# Side-chain swaps in a nanobody against dephospho-CoA kinase

The target was dephospho-CoA kinase from Flammeovirgaceae.

Target sequence: MQVGITGGIGAGKSFICRVFKVLGTPIYNADASAKMLMTEDLEIINEIKKVFGEEAYLENGKLNRAYLANQIFNDQKKLTAINEIVHPRVATHYENWAQIQLRKHPYVVKEAALMFSNGNYKKMDKVIVVDAPIEKRIQRVVARDHRSPKQIEDIIEKQKKEEDLFGLADYRLNNDDSTLLIPQIIELHKTFSVGEKESELI

Starting nanobody, numbered sequentially along the chain: QVQLVESGGGLVRTGGSLRLSCAASGSIFSRYQFKWYRQAPGLQREWIATIEPGRPNYYASSVEGRFTGSRENEETVYLYLNNLEPEDTAVYYCEVRRYAGLRSYWGQGTQVTVSS

Folding the sequences together gives this model.
Amino acid sequence: MQVGITGGIGAGKSFICRVFKVLGTPIYNADASAKMLMTEDLEIINEIKKVFGEEAYLENGKLNRAYLANQIFNDQKKLTAINEIVHPRVATHYENWAQIQLRKHPYVVKEAALMFSNGNYKKMDKVIVVDAPIEKRIQRVVARDHRSPKQIEDIIEKQKKEEDLFGLADYRLNNDDSTLLIPQIIELHKTFSVGEKESELI
Amino acid sequence: QVQLVESGGGLVRTGGSLRLSCAASGSIFSRYQFKWYRQAPGLQREWIATIEPGRPNYYASSVEGRFTGSRENEETVYLYLNNLEPEDTAVYYCEVRRYAGLRSYWGQGTQVTVSS
């Protein structure tokens, strides 16, 4: 079984994934894998250099993040180009990883920022949305990042298209500081570990 | 066991309204998420609404502003279809799942037909 986890900025998706990991569940982090592939996959490196030039990489082989950010800033064509280079390779890398893990585990988790608007939810058996009140989300990101509440509100507005589709989710986890989150995660872990027939008896 | 019965479909003119209902056995409303789907002839099943206790509803963009879901009692979820168009012609399905459950339960569907 393949389970997707998503959530908006400041909802706490990474914390929920850490709890699943402590329970022994294999977790695939799409963002971390994209970063790794962009610095280690020679074909991706060559394709990025074709679009952005040799300046896309520092002399030590790491990404020149400032240069790439400047090139992509307000340039949808360049943002689309880098995503079209990277996203198919992340998809293949995930599929190979999931095939191996599912030989040993009843289910796996894919952590991703986008699940619904890009159609990835159709490749999952189940999707979990991590939810939190907008005020809590802003507070958490202000405390974590050096961004203003206004900058965070702008990011949330840009995520609206994805968040409007959260009704497609199979499960919702409340990360609101007043609801016990770990019991909710344990219940889902039991459900996904014992399969369909056992979960129906509960 | 959850058994679902959709009803309230029928033939209506363009601009008309219908109320669909989904009645579930087993006194389950506080523990279950309800979704509405539709399937037009020759098309894939389309998600249109999600109704959860104590939360705002979600709607697909194709029906937002025209369709309204509600949970009016312990046994019944409604979908109000307003300003109906011929493109809304489909079989409408209700799906339920217990919040931590794996299995979805589906009704048989109710036909909505919108004439010009």

All structures, and all gains, losses and ties, were computed rather than measured.

## Trial 1: Y59F

Y59F was predicted to be neutral, so the starting design remained the baseline. Both tyrosine and phenylalanine at this CDR2 position only grazed target Asp164, suggesting that the hydroxyl contributed little.

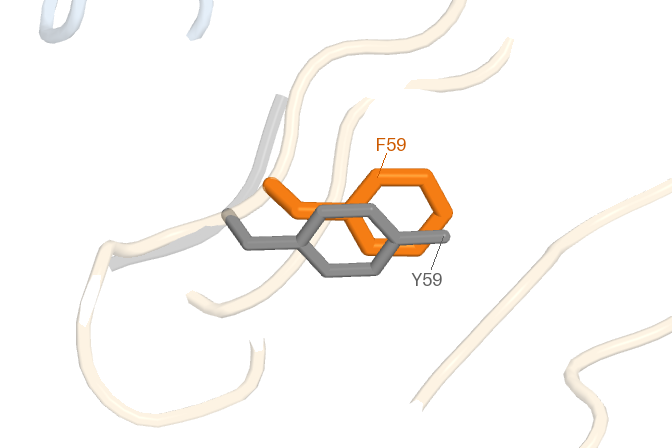
Y59F is shown with the old side chain gray and the new one orange; target residues, blue in close-ups, are too distant to appear here. These views use one predicted model apiece and draw its polar contacts as dashes; the text goes by what most predictions agree on, which may be fewer bonds.

## Trial 2: Y58H/Y59H/G101S

Predicted affinity decreased sharply with Y58H/Y59H/G101S. In the baseline, CDR2 Tyr58 lay against target Phe166, Gly167 and Arg172, while the backbone of CDR3 Gly101 hydrogen-bonded to target Tyr171. The variant could not be placed reliably. A smaller, more polar ring at 58 or reduced backbone freedom at 101 might have been responsible, but the swaps were not separated.

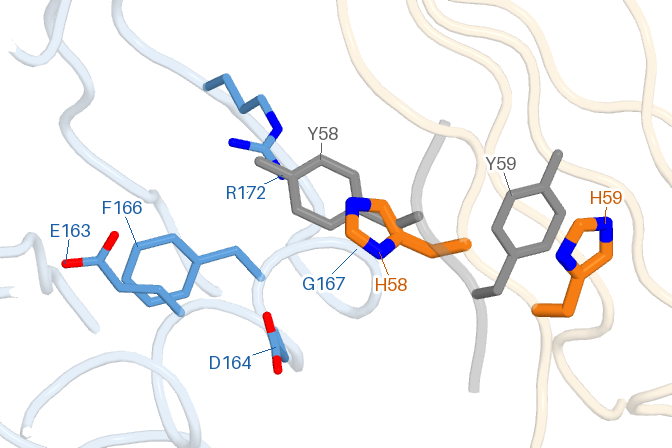
Y58H and Y59H are shown near target Asp164, Phe166, Gly167 and Arg172.

## Trial 3: R98W/G101L

The CDR3 pair R98W/G101L was strongly disfavored by the calculation. Binder Arg98 had formed a salt bridge with target Glu187 and a hydrogen bond to the backbone of target Ser199. No dependable binding geometry remained. Tryptophan removed the charge, and leucine may have crowded the close approach of binder Gly101 to the target.

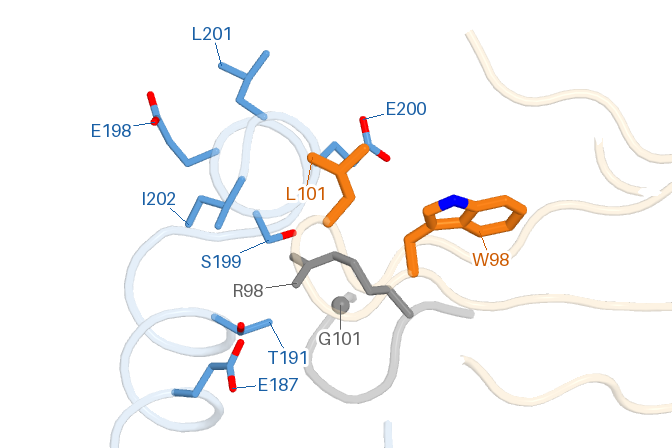
R98W/G101L is laid onto the baseline pose beside target Glu187, Thr191 and Ser199.

## Trial 4: R103H/Y105W

R103H/Y105W left predicted affinity essentially unchanged and was not kept. In CDR3, Arg103's salt bridge with target Glu200 gave way to a hydrogen bond from the His103 backbone to target Glu196. Binder Trp105 rested against target Leu201, whereas Tyr105 had only brushed Glu200. Either the salt bridge mattered little or the new contacts offset its loss.

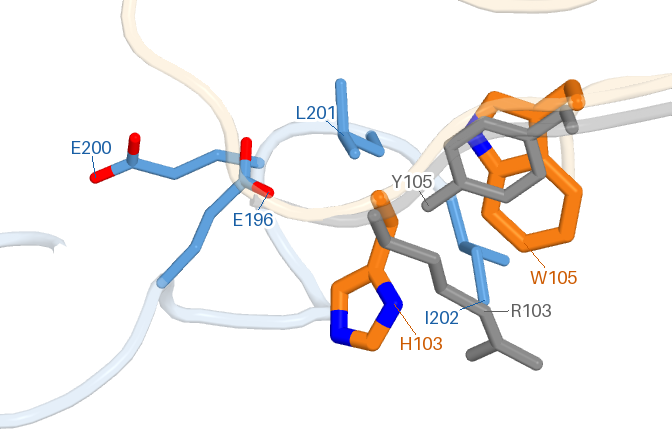
R103H/Y105W is shown with target Glu196, Glu200, Leu201 and Ile202.

## Trial 5: R55Q/Y58G/Y59N

With R55Q/Y58G/Y59N in CDR2, the modelled interface deteriorated severely. Binder Arg55 had made a salt bridge with target Asp131 and a hydrogen bond to target Asn174, although it also lay against the like-charged target Arg172. Glutamine removed the charge and glycine removed the ring at 58. Either loss could explain why no convincing complex emerged.

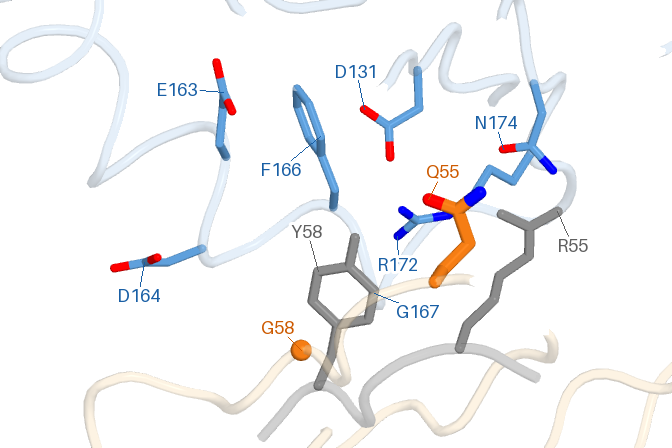
R55Q and Y58G are shown near target Asp131, Phe166, Arg172 and Asn174.

## Trial 6: Y58H/R103K

Y58H/R103K was predicted to be highly deleterious, leaving the binder's placement uncertain. Lysine retained the charge that had paired with target Glu200, and position 103 had tolerated a change in trial 4. Suspicion therefore fell on binder His58, which may have covered target Phe166 and Gly167 less well than tyrosine.

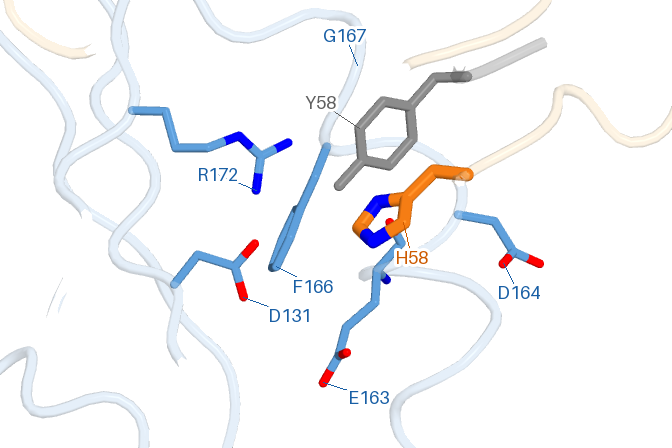
Y58H is shown beside target Phe166, Gly167 and Arg172.

## Trial 7: K35R/R98P/Y99H

The calculation strongly disfavored K35R/R98P/Y99H and gave no reliable pose. CDR1 Lys35 had hydrogen-bonded to the backbone of target Leu168 and Ala169, an arrangement that bulkier arginine might not fit. Proline at 98 removed a charge and may have distorted CDR3, whereas binder Tyr99 had no persistent contact to lose.

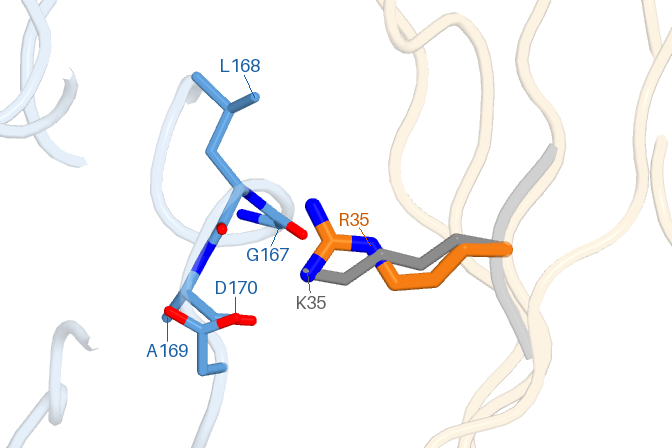
K35R is laid onto the baseline pose near target Gly167, Leu168, Ala169 and Asp170.

## Trial 8: Y58E/R98K

Y58E/R98K was predicted to destabilize the complex greatly, and its contacts could not be assigned. Lysine preserved the positive charge at binder position 98, but glutamate eliminated the aromatic surface at 58. Any attraction to target Arg172 apparently failed to compensate for the combined changes.

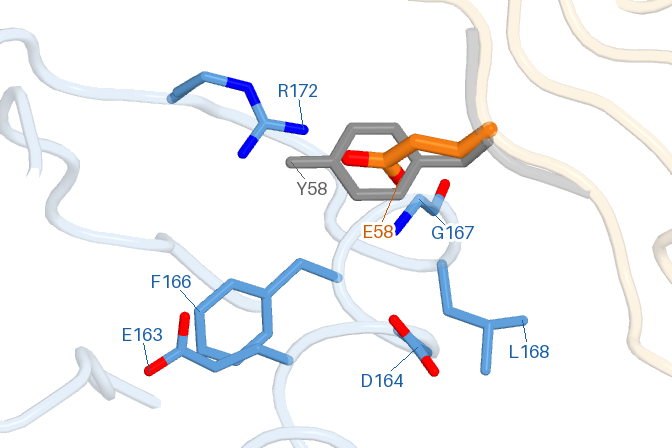
Y58E is laid onto the baseline pose near target Glu163, Asp164, Phe166 and Arg172.

## Trial 9: L102E

L102E alone caused a large decrease in predicted affinity. CDR3 Leu102 had nestled among target Met1, Lys126, Thr191, Phe192, Gly195 and Glu196, with its backbone hydrogen-bonded to Lys126. The variant had no well-defined pose, plausibly because a carboxylate is costly to bury against nonpolar groups and beside another glutamate.

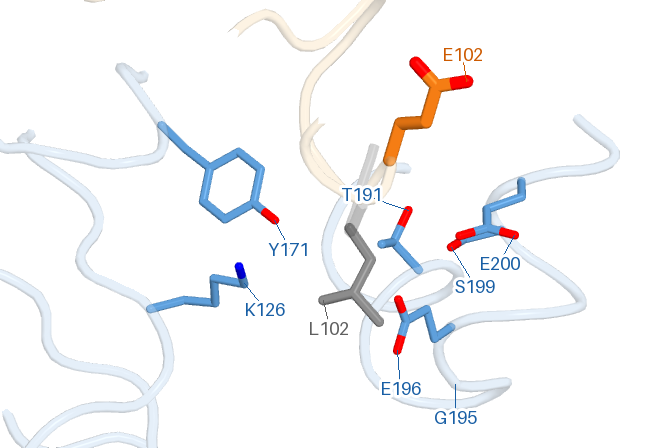
L102E is laid onto the baseline pose among target Lys126, Thr191 and Glu196.

## Trial 10: R98D/A100I

The modelled interface deteriorated markedly with R98D/A100I, and no trustworthy placement was found. Aspartate reversed the binder charge facing target Glu187. Binder Ala100 had touched that glutamate and hydrogen-bonded through its backbone to target Thr191. Charge repulsion, crowding by β-branched isoleucine, or both could have been at fault.

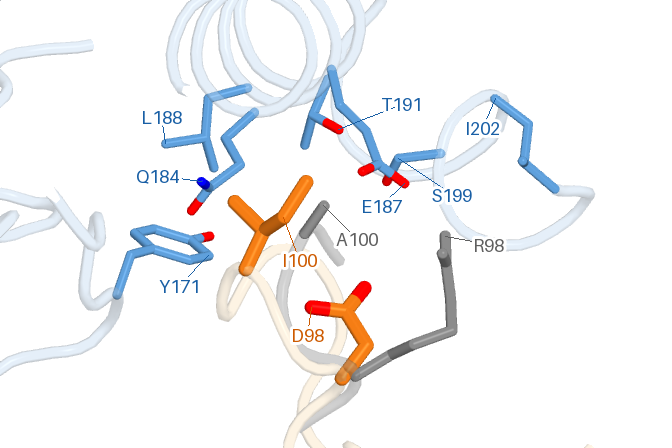
R98D/A100I is laid onto the baseline pose near target Glu187, Leu188 and Thr191.

## Trial 11: L102T

L102T was predicted to be strongly deleterious, so the starting design was still the baseline. The variant could not be positioned with confidence. Threonine is uncharged, so this result suggested that binder position 102 needed leucine's reach and nonpolar bulk against target Met1 and Phe192.

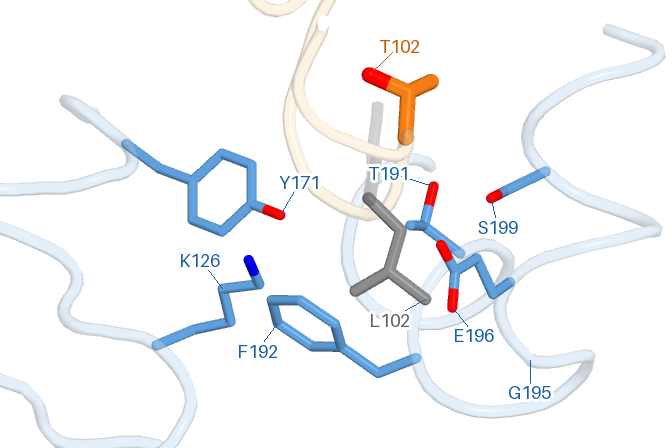
L102T is laid onto the baseline pose among target Lys126, Thr191, Phe192 and Glu196.

## Trial 12: Y58W/Y99F

Predicted affinity increased with Y58W/Y99F, which became the baseline. Binder Trp58 kept tyrosine's contacts with target Phe166, Gly167 and Arg172 while offering a broader aromatic face. Binder Phe99 settled against target Leu173, Gln184, Glu187 and Leu188, whereas Tyr99 had lacked a steady partner. Losing the hydroxyl may have eased burial of that ring, but neither swap could be credited alone.

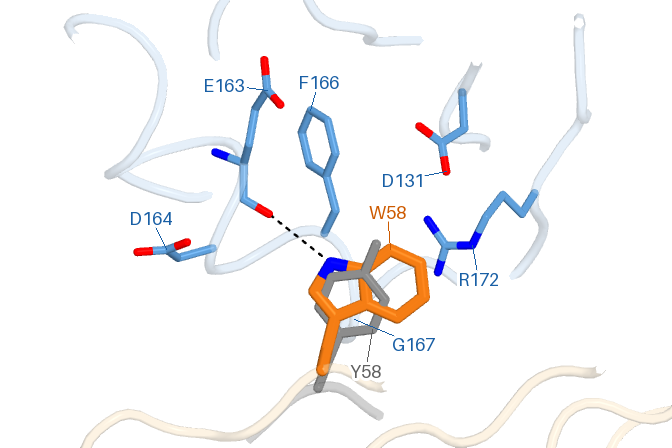
Y58W is shown beside target Phe166, Gly167 and Arg172.

## Trial 13: Y59L/L102R

Y59L/L102R was disfavored by the calculation and was not carried forward. Binder Leu59 lost the glancing contact with target Asp164. Binder Arg102 touched target Met1 and Asp125 but gave up leucine's other contacts, including Thr191 and Phe192. The binder shifted, gaining hydrogen bonds to the target backbone but losing the salt bridge from its Arg55 to target Asp131. This was consistent with a preference for nonpolar character at 102.

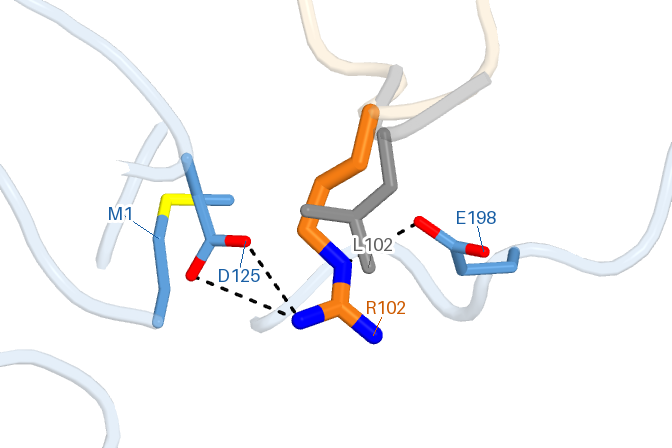
L102R is shown near target Met1, Asp125 and Glu198, with the old binder laid onto the new pose.

## Trial 14: A100F

A100F was predicted to stabilize the complex and joined the baseline. Binder Phe100 retained alanine's contacts with target Glu187 and Leu188 and its backbone hydrogen bond to Thr191, and it also reached Gln184. The ring probably covered this target helix more fully. That apparently outweighed losses elsewhere, including the contact between binder Phe99 and target Gln184.

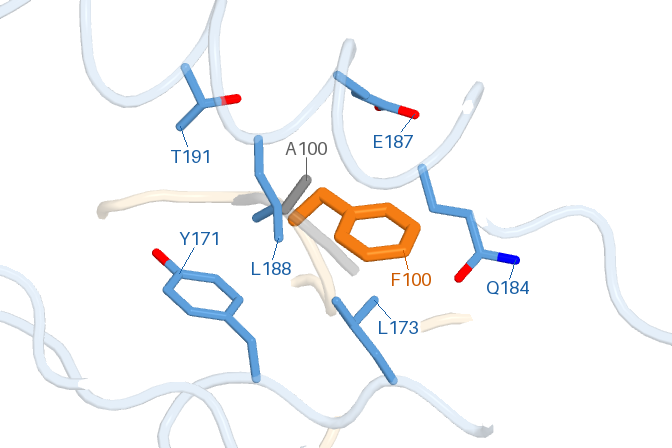
A100F is shown with target Gln184, Glu187, Leu188 and Thr191.

## Trial 15: I28T/F29S/F99L

I28T/F29S/F99L was predicted to be beneficial and was kept. CDR1 positions 28 and 29 made no lasting target contact before or after. By now binder Phe99 only skimmed target Asp170 and Tyr171, as did Leu99. Elsewhere, binder Lys35 and Glu52 gained packing against target Leu168 and Arg172, respectively, and binder Arg97 exchanged its salt bridge with target Asp170 for a hydrogen bond to that residue's backbone. The swapped residues' own contacts did not explain the gain.

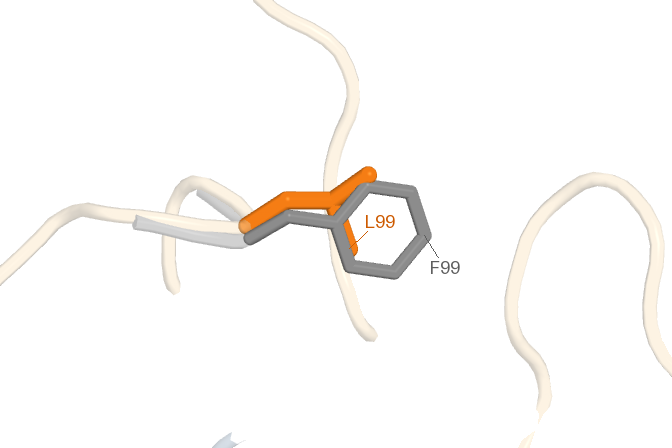
F99L is shown with no target residue close enough to be drawn.

## The resulting design

The best design, I28T/F29S/Y58W/Y99L/A100F relative to the start, had a confidently modelled interface and was strongly favored over the starting nanobody.

Final sequence: QVQLVESGGGLVRTGGSLRLSCAASGSTSSRYQFKWYRQAPGLQREWIATIEPGRPNWYASSVEGRFTGSRENEETVYLYLNNLEPEDTAVYYCEVRRLFGLRSYWGQGTQVTVSS

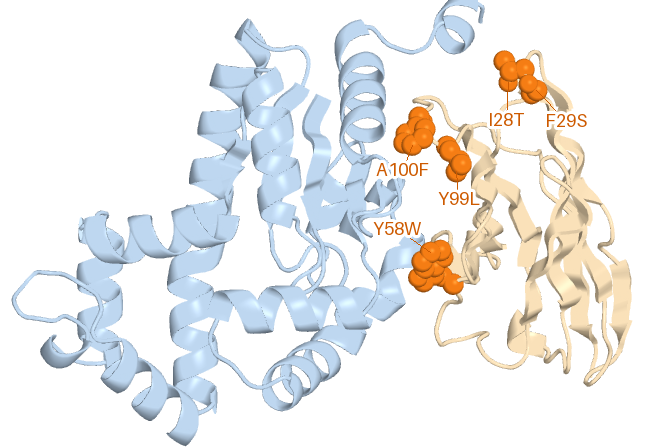
The final complex is shown with the target pale blue, the binder pale orange and the side chains that differ from the start as orange spheres.

## What this target wants from a binder

The predictions favored a large aromatic side chain at binder position 58 against target Phe166, Gly167 and Arg172, phenylalanine at 100 against target Gln184, Glu187 and Leu188, and leucine at 102 beside target Met1 and Phe192. Single swaps supported the choices at 100 and 102, whereas the evidence at 58 came from combinations.

Around these anchors, favored designs kept binder Lys35, Arg55 and Arg98, which in the final model paired with target Asp170, Asp131 and Glu196, respectively. They also kept binder Gly101 beside target Tyr171. Binder Trp47, Thr50, Glu52 and Arg97 made contacts but were never varied.

The calculations argued against polar or charged replacements at 102 and against combinations that put histidine, glycine or glutamate at 58, replaced Arg98 or enlarged Gly101. Some swaps at binder positions 28, 29, 59, 99, 103 and 105 were tolerated, suggesting more freedom there.